Editing a minibinder against UPF0102 protein DHW14_08220

The target is UPF0102 protein DHW14_08220 from Bacillota.

Target sequence: MVRAGKGGAGPGCARRGGRRDRPRGRAAGLGRVGEEAAARYLVGVGYRVIERNYRCRAGEIDLIALDGEVLCFIEVKARRTGAYGGGLEAVEGRKRARLRRAASWYLGRFGDRLPPCRCDVAEVWLDPEGRPERVTLVRNAF

Starting binder: MRELFNLMARFDELKEMLENGEISPEEFIREVDKLIKKVEKLVKKYENSPAFDGVYNQLQTLRRAQKKAIEEVEAQ

Structure prediction before any mutation:
Amino acid sequence: MVRAGKGGAGPGCARRGGRRDRPRGRAAGLGRVGEEAAARYLVGVGYRVIERNYRCRAGEIDLIALDGEVLCFIEVKARRTGAYGGGLEAVEGRKRARLRRAASWYLGRFGDRLPPCRCDVAEVWLDPEGRPERVTLVRNAF
Amino acid sequence: MRELFNLMARFDELKEMLENGEISPEEFIREVDKLIKKVEKLVKKYENSPAFDGVYNQLQTLRRAQKKAIEEVEAQ
């Protein structure tokens, strides 16, 4: 399989070619290290990660994984630990809408035989230096 | 299921629009009602499918949001 997403820049679905070091439209403060922490955690709790940084014309998804037979579309969010809650939570209805539309686009590859699906959130908790400290998983988050 | 994801994407947009004052609670109620009717058809379609619980949970999400908006309007 060639990479499902795409390298480089630009909107689009199922694009091929170009190397991508950082996904576009992903939470800007988290970076690849945080996404890798989320992916590692998911594997550790039994998920099988099948796509990273999926992008299409309709939007983007940080991680796509299987939890058993359930296809999970996963938003990776950064959180700060400590008394100063400089969290990255914001009103993100349009951002979530783009994730859901990208998921709809991704599901087109299954035709009429769609698997059970859900949307999860992987919260990556950062230490004061911005390094991933722990990951928590909110199943069926939205 | 693709249709469900698109309907819920619209719901997410409507929530943000309501929070930002781009639509009124009355407009939100009407738009969510349209989504509820469409998702109710999907609940019937998936009644005997392993996807049923997911579709039903989203219907309940829409219903709860609409109920809250109706209560807010009636409290004015």

Every structure here is predicted, and every effect on binding is a computed judgment of that structure, not a measurement.

Trial 1 makes F5Y, E13V and N20Q in the binder's first helix. F5 rests among the target's F73, R100, A103, L107, C117 and C119, E13 forms a salt bridge with target R101, and N20 grazes target R94. The edits are predicted to be very damaging, and the starting design remains the baseline. No reliable binding arrangement emerges. A hydroxyl in a largely nonpolar pocket and a lost charge pair are both plausible causes.

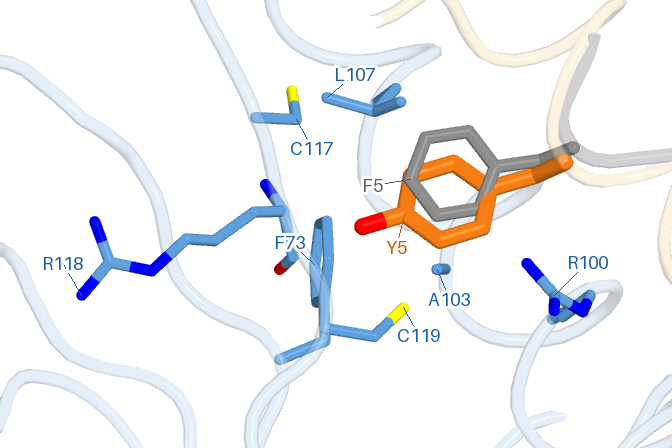
F5Y, overlaid on the earlier pose near target F73, A103 and L107, with old side chains gray, new ones orange and target residues blue. In every panel, a dashed line is a polar contact in that particular model; the text counts only contacts that most of the models share.

Trial 2 makes A51V and G54Y in the third helix, where neither residue holds a lasting contact. The modelled interface improves, and this design becomes the baseline. V51 meets target L114, while Y54 lies against the target's C117, R118 and C119 strand and hydrogen-bonds to R100. Binder P50 and Q58 also reach target P116 and R100, respectively. The larger side chains probably recruit this helix into the interface, though their shares cannot be separated.

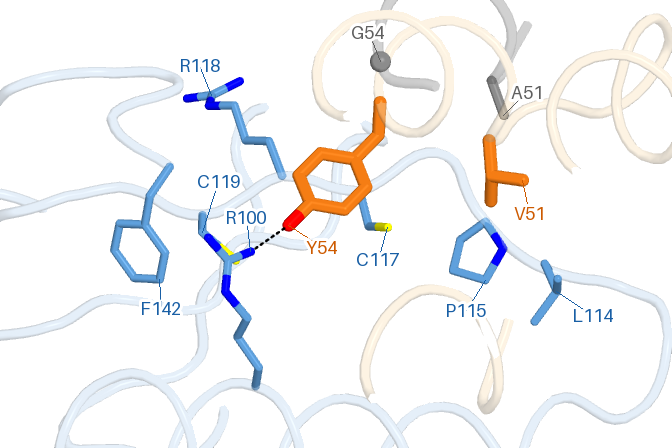
G54Y and A51V with target R100, L114 and C117 to C119.

Trial 3 tests Q58F alone, replacing a third-helix glutamine that hydrogen-bonds to target R100. The modelled interaction gets much weaker. F58 finds no steady partner. A phenyl ring cannot accept the arginine's hydrogen bond as an amide oxygen can, so this position seems to need polarity more than bulk.

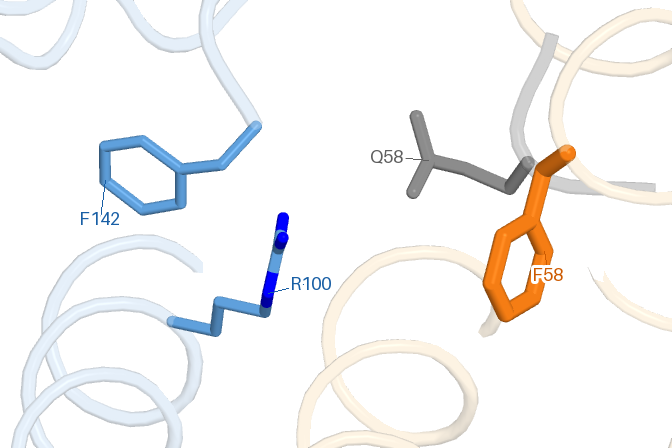
Q58F with target R100 and F142.

Trial 4 combines R2H, E13D and E16M in the first helix. R2 brushes target S104 and W105, E13 touches A97 and pairs with R101, and E16 hydrogen-bonds to the backbone of G93 and R94. The modelled interface deteriorates. H2 hydrogen-bonds to S104 and D13 keeps the salt bridge, but D13 loses A97, and M16 merely leans on G93 and R94. Those lost backbone bonds are a likely cost, since a carboxylate suits the exposed NH groups at the start of a target helix.

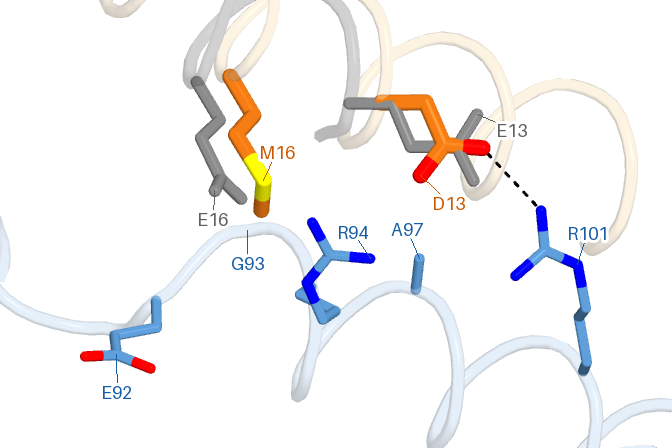
E16M and E13D with target G93, R94, A97 and R101.

Trial 5 makes N6I, at a first-helix position that only skims target R101. The edit is predicted to be tolerated, with no real gain, and is not kept. I6 makes a similarly faint contact with target S104, so nonpolar character alone appears insufficient here.

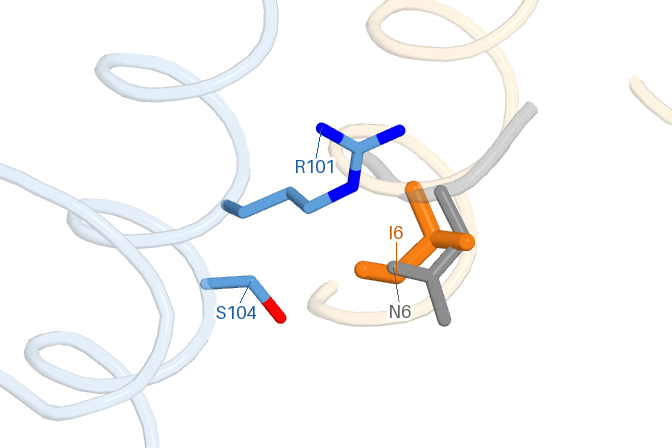
N6I with target R101 and S104.

Trial 6 brings together R2S, E13Y and Y54D. R2 is marginal to the interface, E13 pairs with target R101, and Y54 spans target R100 and the C117 strand. The modelled interface deteriorates sharply. The binder has no dependable placement, perhaps because it gives up both a salt bridge and a broad aromatic surface.

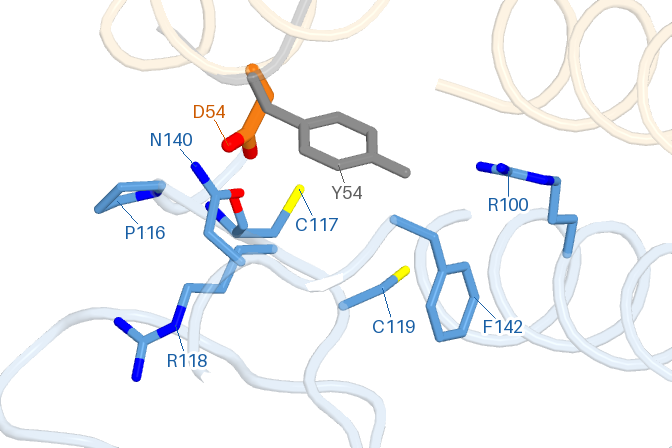
Y54D, overlaid on the earlier pose near target R100 and C117 to C119.

Trial 7 makes A9L and D12G in the first helix. A9 sits against target A97, R100 and R101, while D12 touches G93 and R96 and forms a salt bridge with R100. This pair is predicted to be severely damaging. The complex is too uncertain to assign contacts. Leucine may be too large where the helices meet, and glycine removes a charge partner for R100.

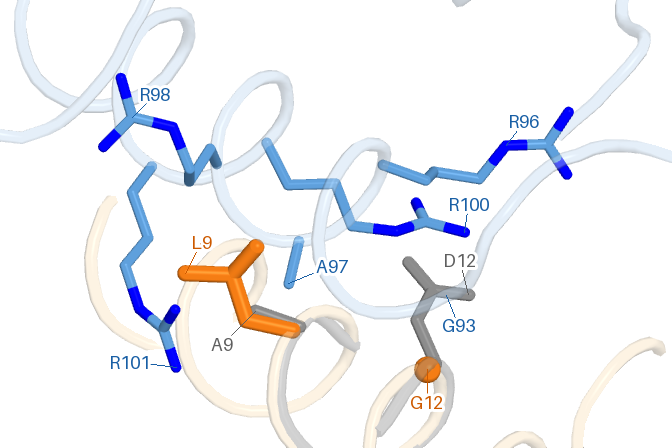
D12G and A9L, overlaid on the earlier pose near target R96, A97, R100 and R101.

Trial 8 pairs E13D with Y54P, shortening the partner of target R101 and replacing the ring on the target strand. The modelled interaction becomes far weaker, with no clear docking position. D13 keeps its salt bridge in trial 4, so suspicion falls more on proline, which loses the tyrosine's contacts and can distort the third helix.

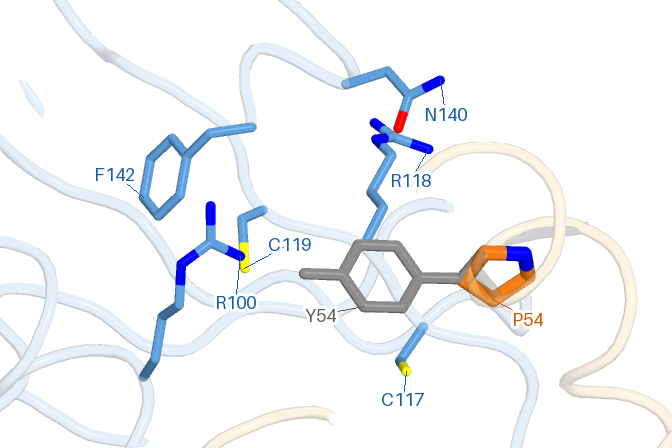
Y54P, overlaid on the earlier pose near target R100 and C117 to C119.

Trial 9 makes N6L, again replacing the asparagine at the edge of target R101. The edit is predicted to be advantageous and enters the baseline. L6 settles against target R101 and S104, and binder R2 regains hydrogen bonds to S104. Leucine branches farther from the backbone than isoleucine, which may let it reach the arginine's nonpolar stem. Shape seems to matter as well as hydrophobicity.

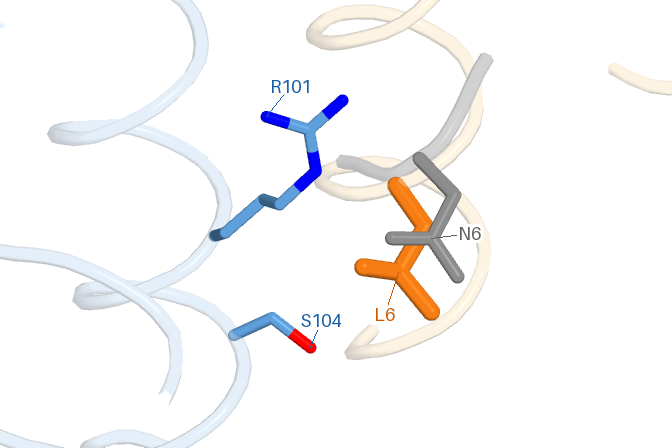
N6L with target R101 and S104.

Trial 10 makes L18A in the first helix and F52Y in the third, at positions with no regular target contact. Both together are predicted to be tolerated, and the baseline stands. The new residues also stay off the target, which probably explains the lack of effect.

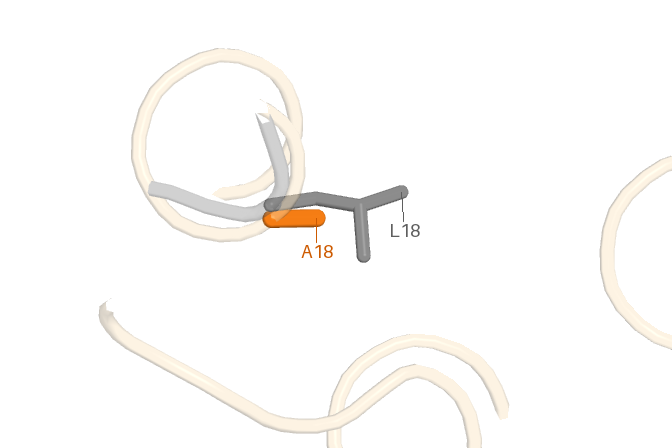
L18A, with no target residue near enough to show.

Trial 11 makes L4F, A9G and K15G in the first helix. L4 has no stable target contact, A9 lies against target A97, R100 and R101, and K15 is near the similarly charged target R96. The modelled interaction gets stronger, and all three edits join the baseline. F4 and G15 have no steady contacts, G9 only brushes A97 and R100, and binder R2 loses its bonds to S104. Relief of repulsion from R96 may help, as may extra room at position 9, but the contacts do not settle the cause.

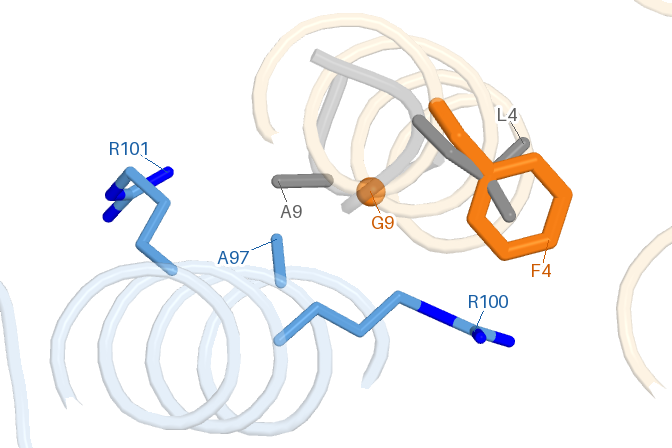
A9G and L4F with target A97, R100 and R101.

Trial 12 makes F4L, G9A and Y54S. F4 is off the interface and G9 at its fringe, while Y54 now touches target C117, R118 and F142 and hydrogen-bonds to R100 and the F142 backbone. The modelled interface deteriorates greatly. A9 recovers its old contacts, but S54 offers only a hydrogen bond to target N140, and binder P50 and Q58 lose their partners. The two reversions may contribute, yet the missing ring seems the larger problem.

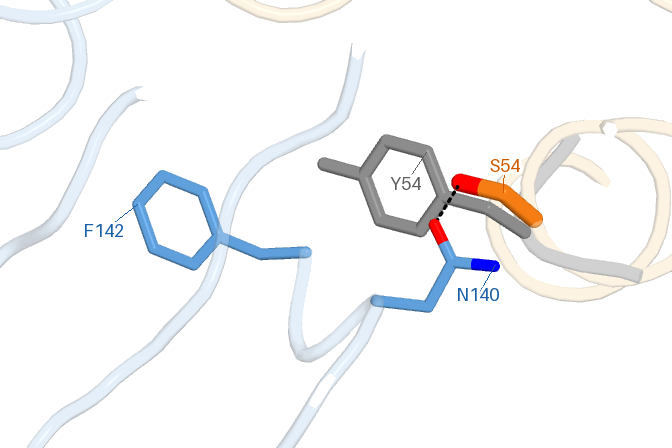
Y54S near target N140 and F142, with the old binder overlaid on the new pose.

Trial 13 combines L6M, D12N and Y54F. L6 rests on target R101, and D12 and Y54 both bond to target R100. The combination is predicted to be highly damaging. No trustworthy pose results. Although the edits look conservative, they remove both a negative charge and a hydroxyl from around R100, which could explain the loss.

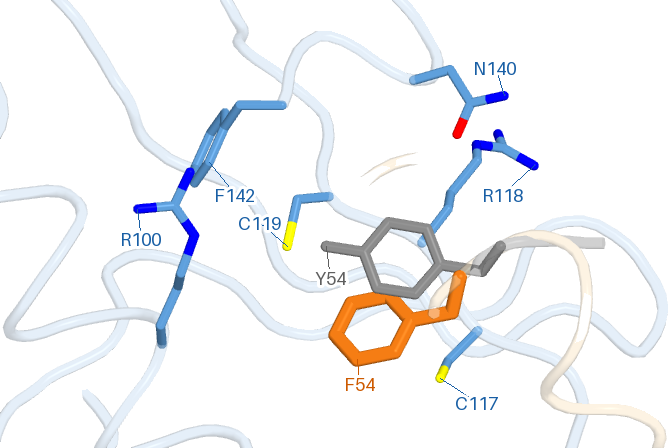
Y54F with target R100, C117, R118 and F142.

Trial 14 makes E13P, E16Q and Y46F. E13 touches target R94 and A97, E16 binds the G93 and R94 backbone and R94's charge, and second-helix Y46 grazes L114. The modelled interaction weakens greatly. P13 only skims target G93, Q16 shifts to E89 and A90, and F46 still grazes L114. Binder E22 also loses its salt bridge to R94. Proline may bend the helix, while glutamine lacks the charge that suits R94.

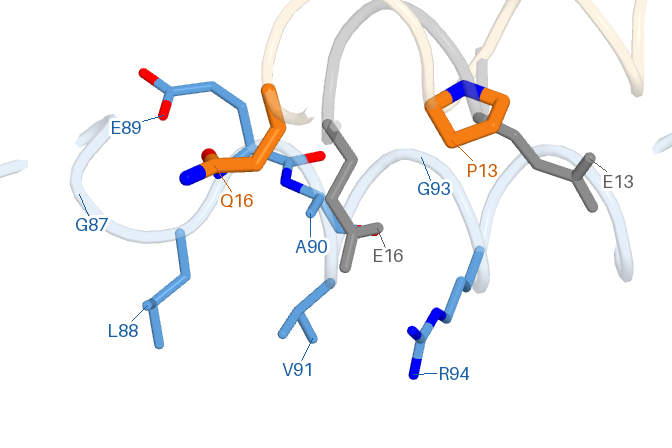
E16Q and E13P with target E89, A90, G93 and R94.

Trial 15 makes M1N and Y54H. The terminal M1 lightly meets target S104, L107, L114 and C117, and Y54 bridges R100 and F142. The predicted effect is very damaging, leaving the binder's position unresolved. Histidine may be too short to reproduce tyrosine's bonds, although the polar replacement for M1 could also matter.

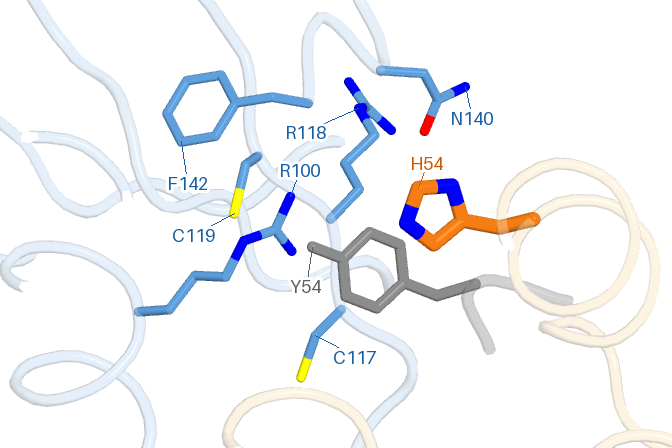
Y54H with target R100, C117, R118 and F142.

Trial 16 makes D33E, Y54L and Q58E. Second-helix D33 has no steady target partner, whereas Y54 and Q58 both hydrogen-bond to target R100. The modelled interface deteriorates severely, and no convincing complex forms. Glutamate could in principle pair with R100, so leucine's lack of a ring and hydroxyl is the likelier, though unproven, cause.

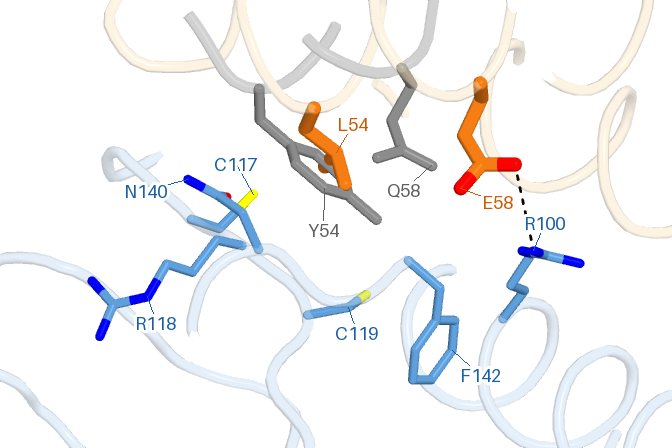
Y54L and Q58E with target R100, R118 and F142.

Trial 17 makes R2T and D12W. R2 just reaches target S104, while D12 fits beside G93 and R96 and pairs with R100. These edits are predicted to be strongly damaging. The binding mode becomes uncertain, plausibly because tryptophan both crowds a small site and removes its salt bridge.

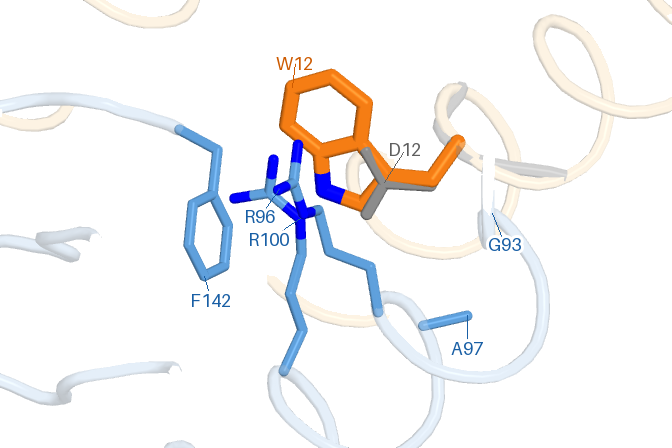
D12W, overlaid on the earlier pose near target G93, R96 and R100.

Trial 18 makes D53E, Y54H and V55E in the third helix. Of the old residues, only Y54 engages the target, around R100, the strand and F142. The modelled interaction gets far weaker. Neither glutamate finds a partner, H54 only brushes target C117, R118 and N140, and binder V51 loses L114. Histidine again seems a poor stand-in, though V55E might also unsettle the binder's fold.

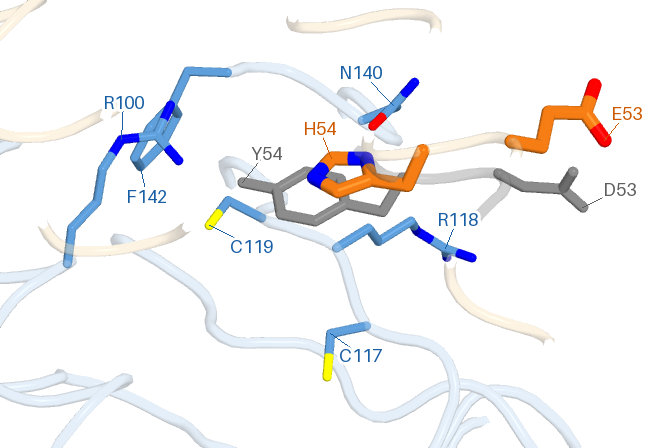
Y54H and D53E with target C117, R118 and N140.

The best design comes from trial 11 and carries L4F, N6L, A9G, K15G, A51V and G54Y. Its modelled interface is confidently placed and far better than the starting one.

Final binder: MREFFLLMGRFDELGEMLENGEISPEEFIREVDKLIKKVEKLVKKYENSPVFDYVYNQLQTLRRAQKKAIEEVEAQ

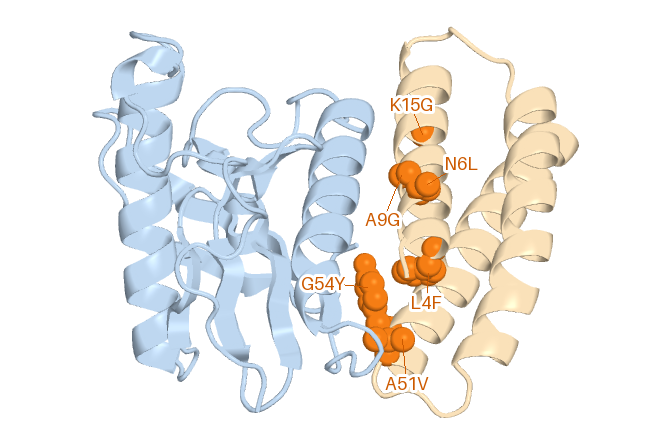
The final complex, with the target pale blue, the binder pale orange and changed side chains as orange spheres.

The predictions favor a binder that surrounds target R100 with an acidic D12 and hydrogen-bonding Y54 and Q58. Tyrosine at 54 also covers target C117, R118 and F142, and every variant replacing it fares much worse, though always alongside other edits. Binder E16 and E22 supply negative charge for target R94, with E16 also bonding to the backbone. Nonpolar side chains suit the remaining patches: F5 against target A103 and L107, L6 against R101, M8 against R100, and P50 and V51 against P116 and L114.

The clearest thing to avoid is phenylalanine at 58. Combined edits also argue against bulk at 9 or 12, neutralizing 12 or 16, proline in the contacting helices, and perhaps positive charge at 15, near target R96.